The target is a plasmid stabilization protein from Opitutae.

Target sequence: MPVELRLSKRFLKSLQKLSDEEHARVEDALIRLQKIWGAPHQHTGLSIRRLHSGYFECRAGLDLRIVYRISLDGLEIVLAGNHDDVRRLLRNE

Starting nanobody, numbered sequentially along the chain: QVQLQESGGGLVQPGGSLRLSCAASGSISDIYLIGWYRQPPGKQREWVATIFKRGMKNYADSVKGRFAISRDNAKNTVYLQMNDLKPEDTAVYYCNAQSPEGASWGQGTQVTVSS

All structures and binding outcomes here are computed predictions, and none comes from an assay.

With Q98E, binding is expected to fall far below that of the starting design. The nanobody's Q98, in CDR3, hydrogen-bonds to the backbone of target strand residues L5 and L7 and lies against R6 and L7. The glutamate variant has no reliable placement. A carboxylate cannot donate hydrogen bonds as an amide does, which may explain the loss.

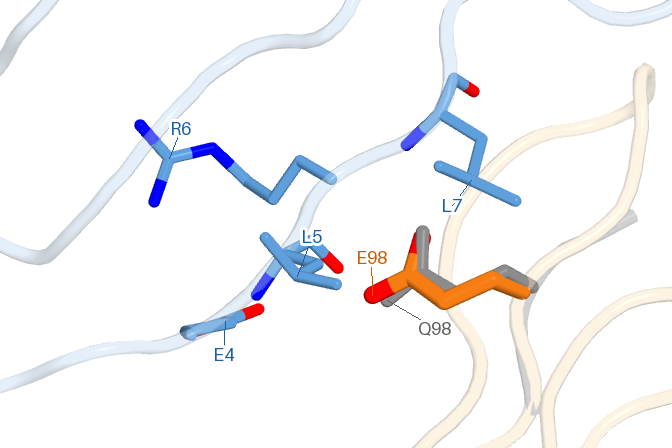
Q98E laid onto the earlier pose beside target L5, R6 and L7, with the old side chain gray, the new one orange and target residues blue. Throughout, dashed lines are the polar contacts of just the one model drawn; some don't hold up in repeat predictions, and the text doesn't count them.

The R54T variant is predicted to associate about as readily as the working design, still the starting sequence. In CDR2, R54 lies along target helix residues D20, H23 and E27, forming a salt bridge with D20. Threonine reaches only E27, but hydrogen-bonds to it. The salt bridge from nanobody D61 to target K35 also disappears, so neither ion pair seems essential.

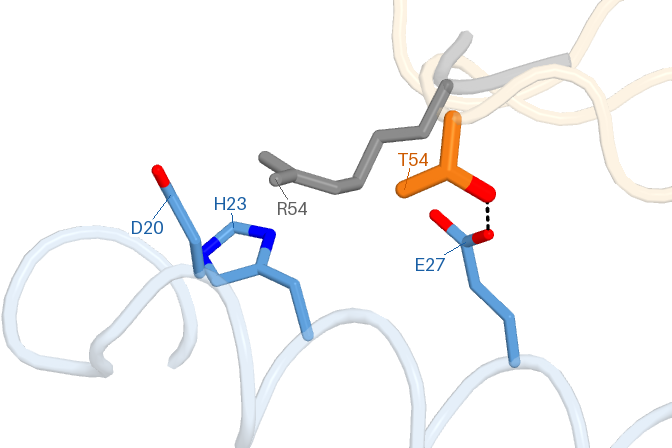
R54T beside target D20, H23 and E27.

F52L leaves modelled engagement comparable. The CDR2 phenylalanine rests on target E27, L30 and I31, and leucine keeps E27 and I31. A smaller hydrophobe apparently serves, even without L30. We keep F52.

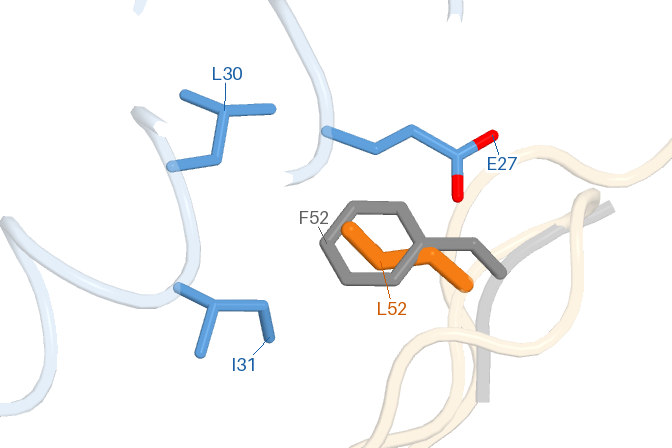
F52L beside target E27, L30 and I31.

For F52I+N58Q, binding is expected to decrease. Isoleucine touches the same target residues that leucine did. Further along CDR2, N58 hydrogen-bonds to the backbone of target I31, whereas the longer glutamine only leans on I31 and K35. New contacts from nanobody T50 and R54 do not compensate. I suspect the lost hydrogen bond, though the two mutations cannot be separated.

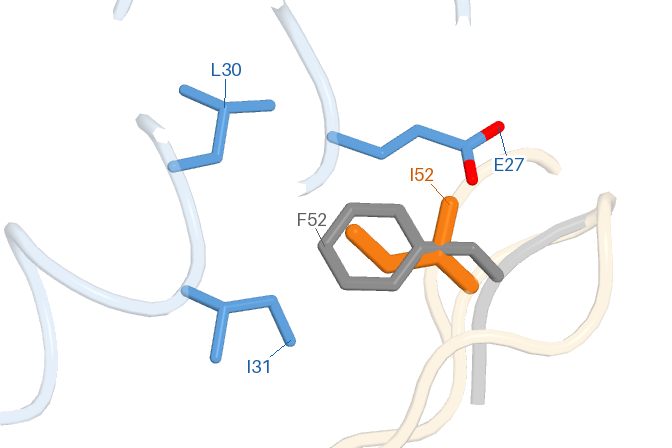
F52I beside target E27, L30 and I31.

Y32D+L33T is predicted to associate far less readily. These CDR1 residues cover a hydrophobic patch on the target, Y32 meeting L7, F11, L12 and L15, and L33 meeting L5 and L7. The variant finds no convincing pose, plausibly because charged and polar groups are costly to bury there.

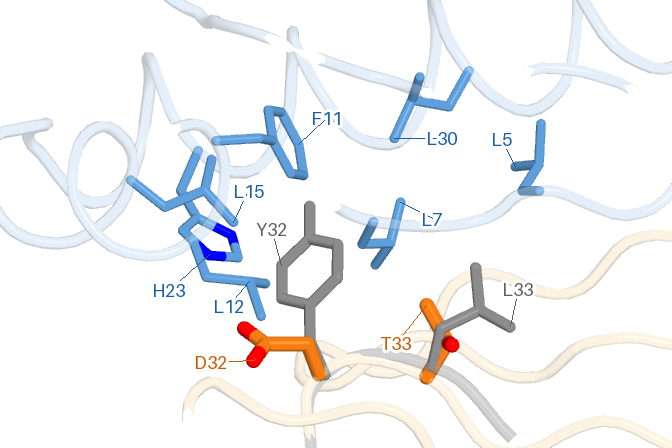
Y32D+L33T near target L5, L7, F11, L12 and L15.

F52W+P100L improves predicted engagement. Tryptophan keeps target E27, L30 and I31 and extends to L5 and L7, spanning helix and strand. In CDR3, leucine keeps the proline's contact with target L12 and adds K13. Both offer more nonpolar surface, so either could account for the gain, which comes despite a few lost contacts elsewhere. This becomes the working design.

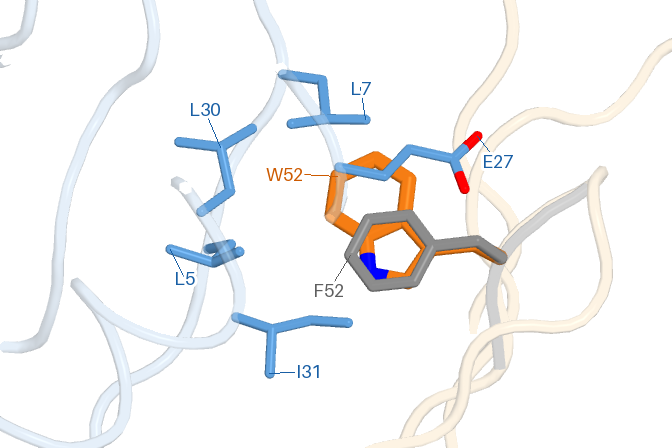
F52W beside target L5, L7, E27, L30 and I31.

With N58R+S99D, we expect binding to drop sharply. In the working design, nanobody N58 hydrogen-bonds to target Q34 and touches K35. Arginine loses that bond and brings a positive charge close to K35, a likely penalty. CDR3 position 99 only grazes target L12 as either serine or aspartate, although the added charge could also matter.

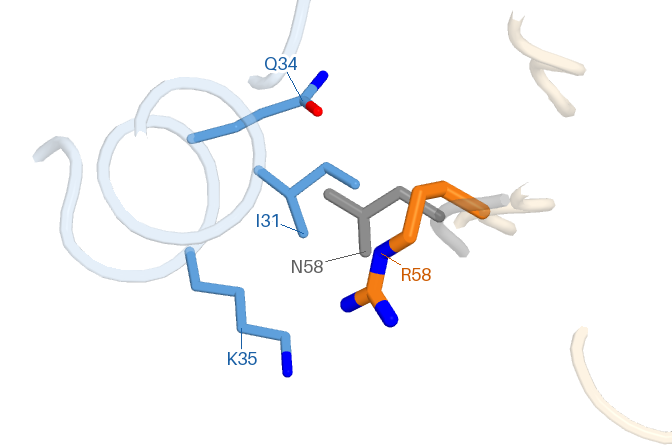
N58R beside target I31, Q34 and K35.

The R54H variant should associate about as readily as the working design, by prediction. Histidine stays against target H23 and E27 but gives up D20, while nanobody M56 regains E27. Again the arginine's salt bridge looks dispensable, but the mutation is not carried forward.

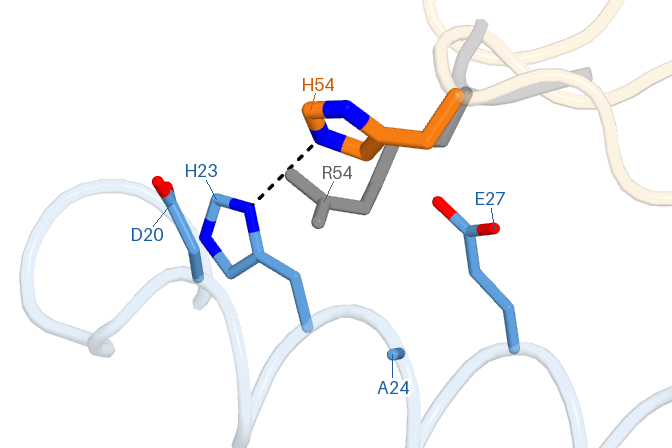
R54H beside target D20, H23, A24 and E27.

Computed engagement is reduced by L100I+E101Q. Isoleucine holds target L12 but loses K13, perhaps because branching close to the backbone changes its reach. The neighbouring CDR3 position 101 has no consistent target contact before or after, so the contacts point to position 100 without proving it responsible.

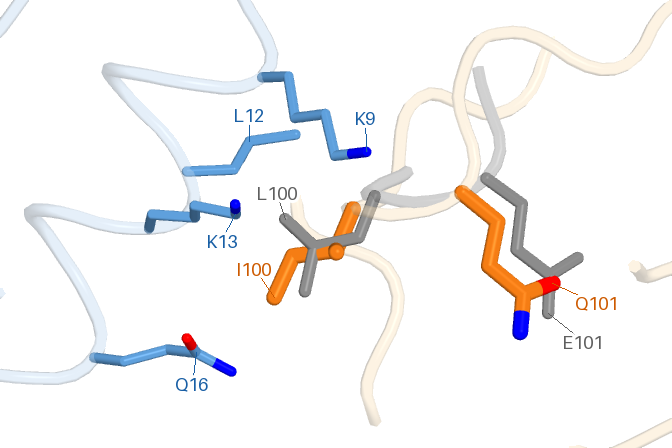
L100I+E101Q near target K9, L12, K13 and Q16.

With W52L+G102L, binding is expected to stay level. Leucine 52 retains only target E27 and I31, and CDR3 position 102 makes no lasting contact either way. Nanobody Y32 picks up target L7, F11 and E27, which may offset the missing indole. Tryptophan's broad reach is therefore not indispensable in this setting, though W52 stays.

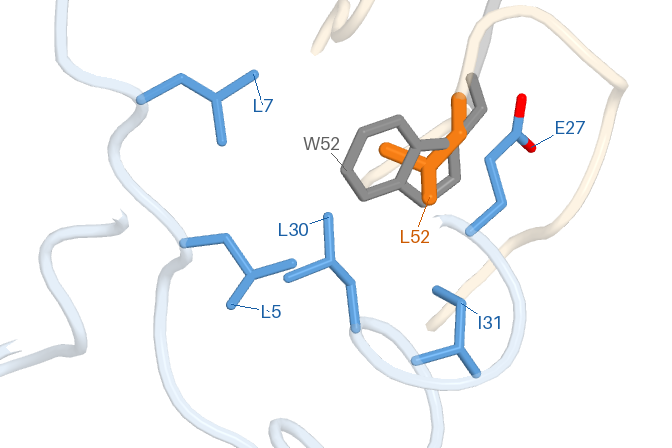
W52L beside target L5, L7, E27, L30 and I31.

N58A+G102N is predicted to associate much less readily. Alanine touches target I31 but cannot make the asparagine's hydrogen bond to Q34, and position 102 still has no stable partner. A new hydrogen bond from nanobody Y32 to target Q16 does not rescue the design. Alanine is uncharged, so repulsion cannot be the common explanation for the losses involving position 58; the missing asparagine fits better.

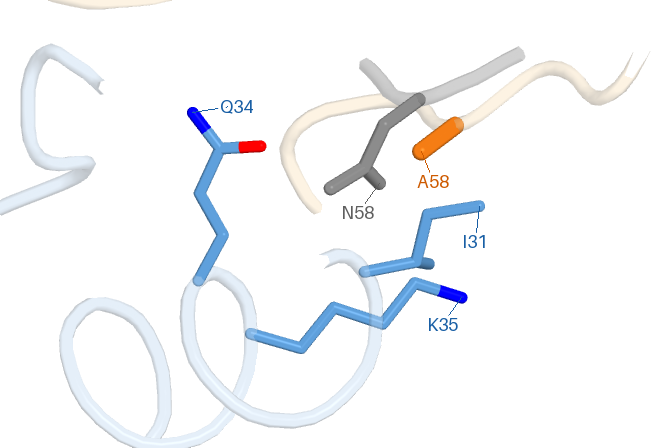
N58A beside target I31, Q34 and K35.

Y32A improves modelled engagement. The tyrosine was resting on target L12 and L15, whereas alanine only brushes L7 and L12, and nanobody framework residue A60 gains target P2. The contacts do not readily explain the gain, although removing a bulky ring might let the nanobody settle better. It also suggests that Y32D+L33T suffered from something other than simply losing the ring. A32 joins the working design.

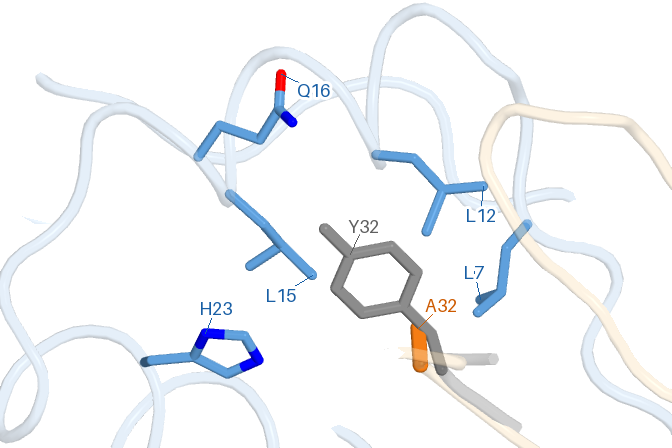
Y32A beside target L7, L12, L15 and Q16.

For K57G+L100T, the expectation is weaker binding. Nanobody L100 now covers target L12, K13 and Q16, and threonine retains only L12, as isoleucine did. CDR2 position 57 hardly meets target I31 in either form, though glycine could loosen the loop. Contacts from nanobody M56 to target D28 and from A60 to P2 also go.

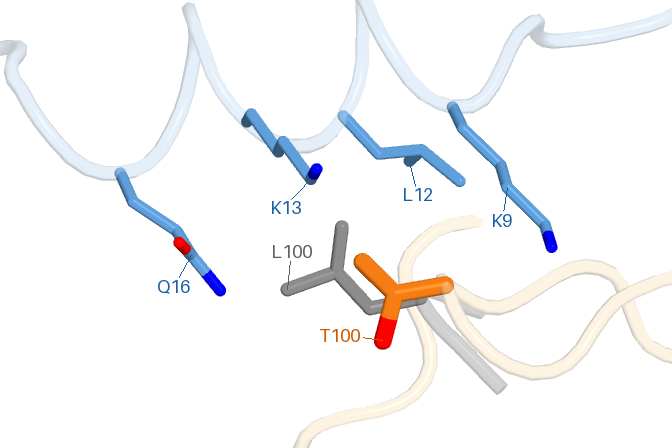
L100T beside target K9, L12, K13 and Q16.

The L33F+R54F variant is predicted to associate far less readily, and has no dependable pose. Nanobody L33 was sitting on target L7, while R54 lay along D20, H23, A24 and E27, with polar bonds to the first two. Phenylalanine might crowd the strand at 33 or leave polar groups unpartnered at 54, and we cannot tell which matters.

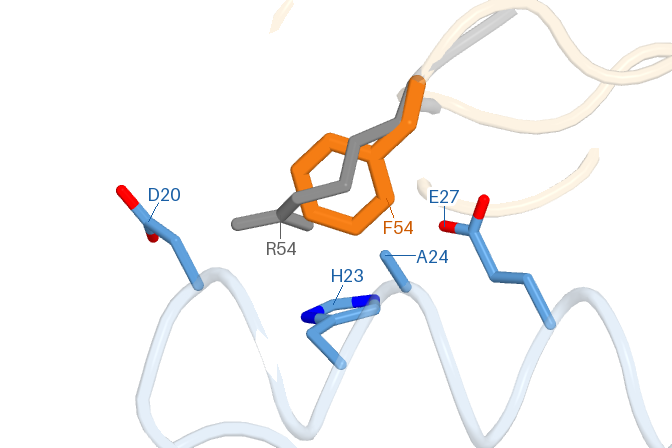
R54F laid onto the earlier pose beside target D20, H23, A24 and E27.

R54K+G102E greatly reduces predicted engagement, and the nanobody adopts a different pose. Lysine leaves target D20 and H23 for E27 and a salt bridge with D28, while glutamate 102 finds no steady partner. Keeping a positive charge at 54 is evidently not enough. Since threonine and histidine were tolerated there, the added CDR3 charge may share the responsibility.

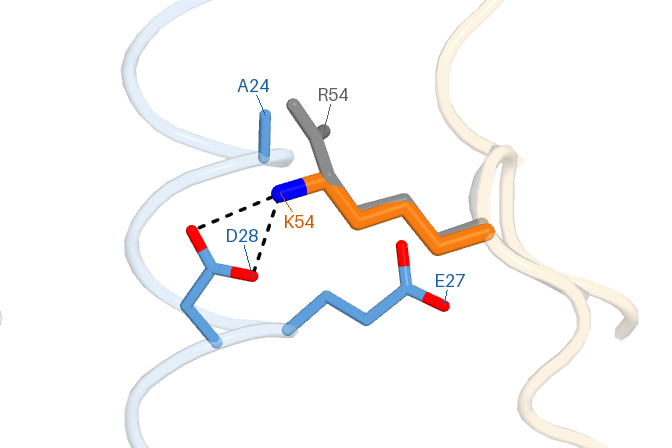
R54K beside target A24, E27 and D28, with the old binder laid onto the new pose.

With N58F+E101N, binding is expected to decrease steeply. Nanobody N58 was hydrogen-bonding to both the target's I31 backbone and Q34. Phenylalanine can do neither, and in an altered pose it lands on target L5 and L7. Position 101 remains without a regular contact. The asparagine may help set the nanobody's register on the helix.

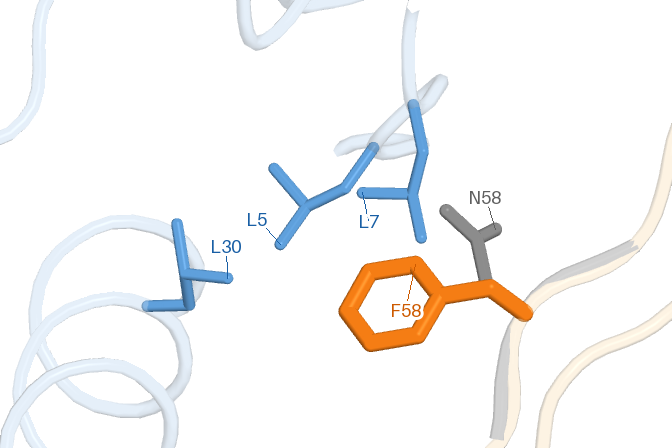
N58F beside target L5, L7 and L30, with the old binder laid onto the new pose.

R54Y+M56G is predicted to associate more readily. Tyrosine covers the same target residues as arginine, D20, H23, A24 and E27, replacing the D20 salt bridge with a hydrogen bond and adding a backbone hydrogen bond with E27. Glycine gives up the methionine's packing on target E27, D28 and I31, and nanobody K53 gains its own backbone hydrogen bond with E27. Removing methionine may let CDR2 approach the helix more closely, but neither mutation is isolated. Both enter the working design.

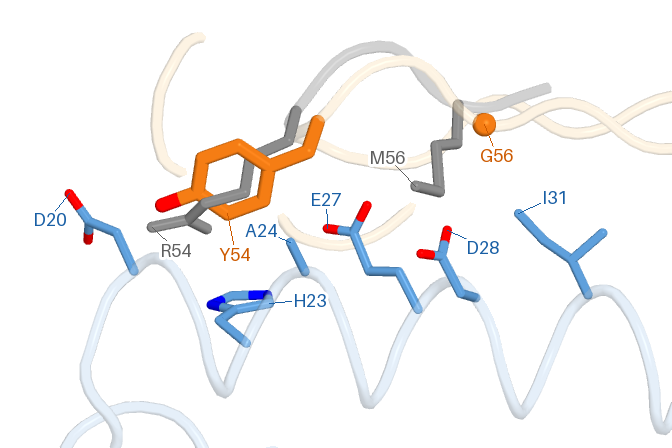
R54Y+M56G beside target D20, H23, A24, E27, D28 and I31.

Y54P+L100G lowers computed engagement drastically, leaving no trustworthy pose. Proline removes the tyrosine's ring and its bond to target D20, and has no backbone NH to donate. Glycine strips away the side chain covering target L12, K13 and Q16. Two separate patches are disturbed together, and either might suffice.

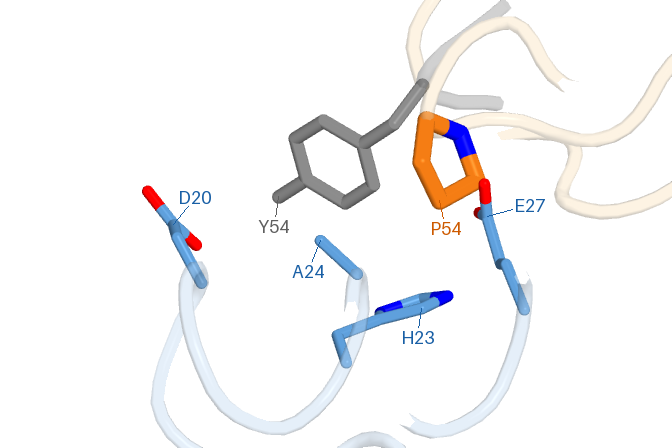
Y54P laid onto the earlier pose beside target D20, H23, A24 and E27.

The best design overall carries Y32A+F52W+R54Y+M56G+P100L. It is predicted to bind far better than the starting nanobody, with a confidently modelled interface.

Final sequence: QVQLQESGGGLVQPGGSLRLSCAASGSISDIALIGWYRQPPGKQREWVATIWKYGGKNYADSVKGRFAISRDNAKNTVYLQMNDLKPEDTAVYYCNAQSLEGASWGQGTQVTVSS

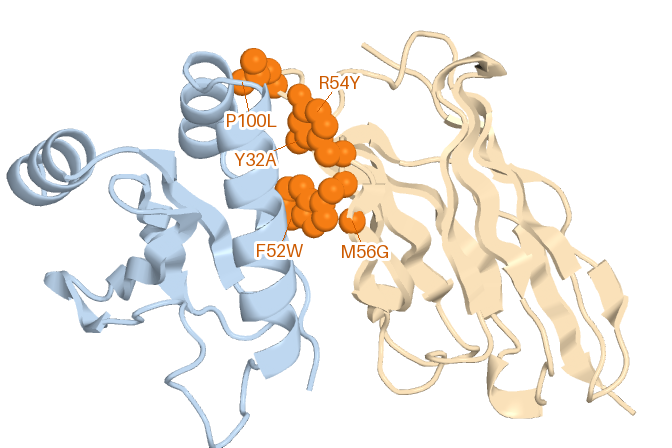
The final complex, with the target pale blue, the nanobody pale orange and side chains that differ from the start as orange spheres.

Against this target, the predictions favor hydrophobic packing framed by neutral hydrogen-bonding groups. Nanobody Q98 supplies an amide for the backbone of target L5 and L7, and N58 appears to do the same for the I31 backbone and Q34. Position 52 suits a hydrophobe, with tryptophan bridging strand and helix, though leucine is tolerated. Leucine is favored at 33, against target L7, and at 100, across L12, K13 and Q16. Position 54 accepts several side chains, and does best as tyrosine along target D20 to E27, paired with glycine at 56. At 32, alanine is preferred to tyrosine.

The predictions argue against glutamate at 98. With less certainty, since these mutations came in pairs, they also disfavor replacing N58, putting shorter or β-branched residues at 100, making positions 32 and 33 polar, and placing proline at 54. Salt bridges are not a priority: the best design does without those that the starting nanobody makes.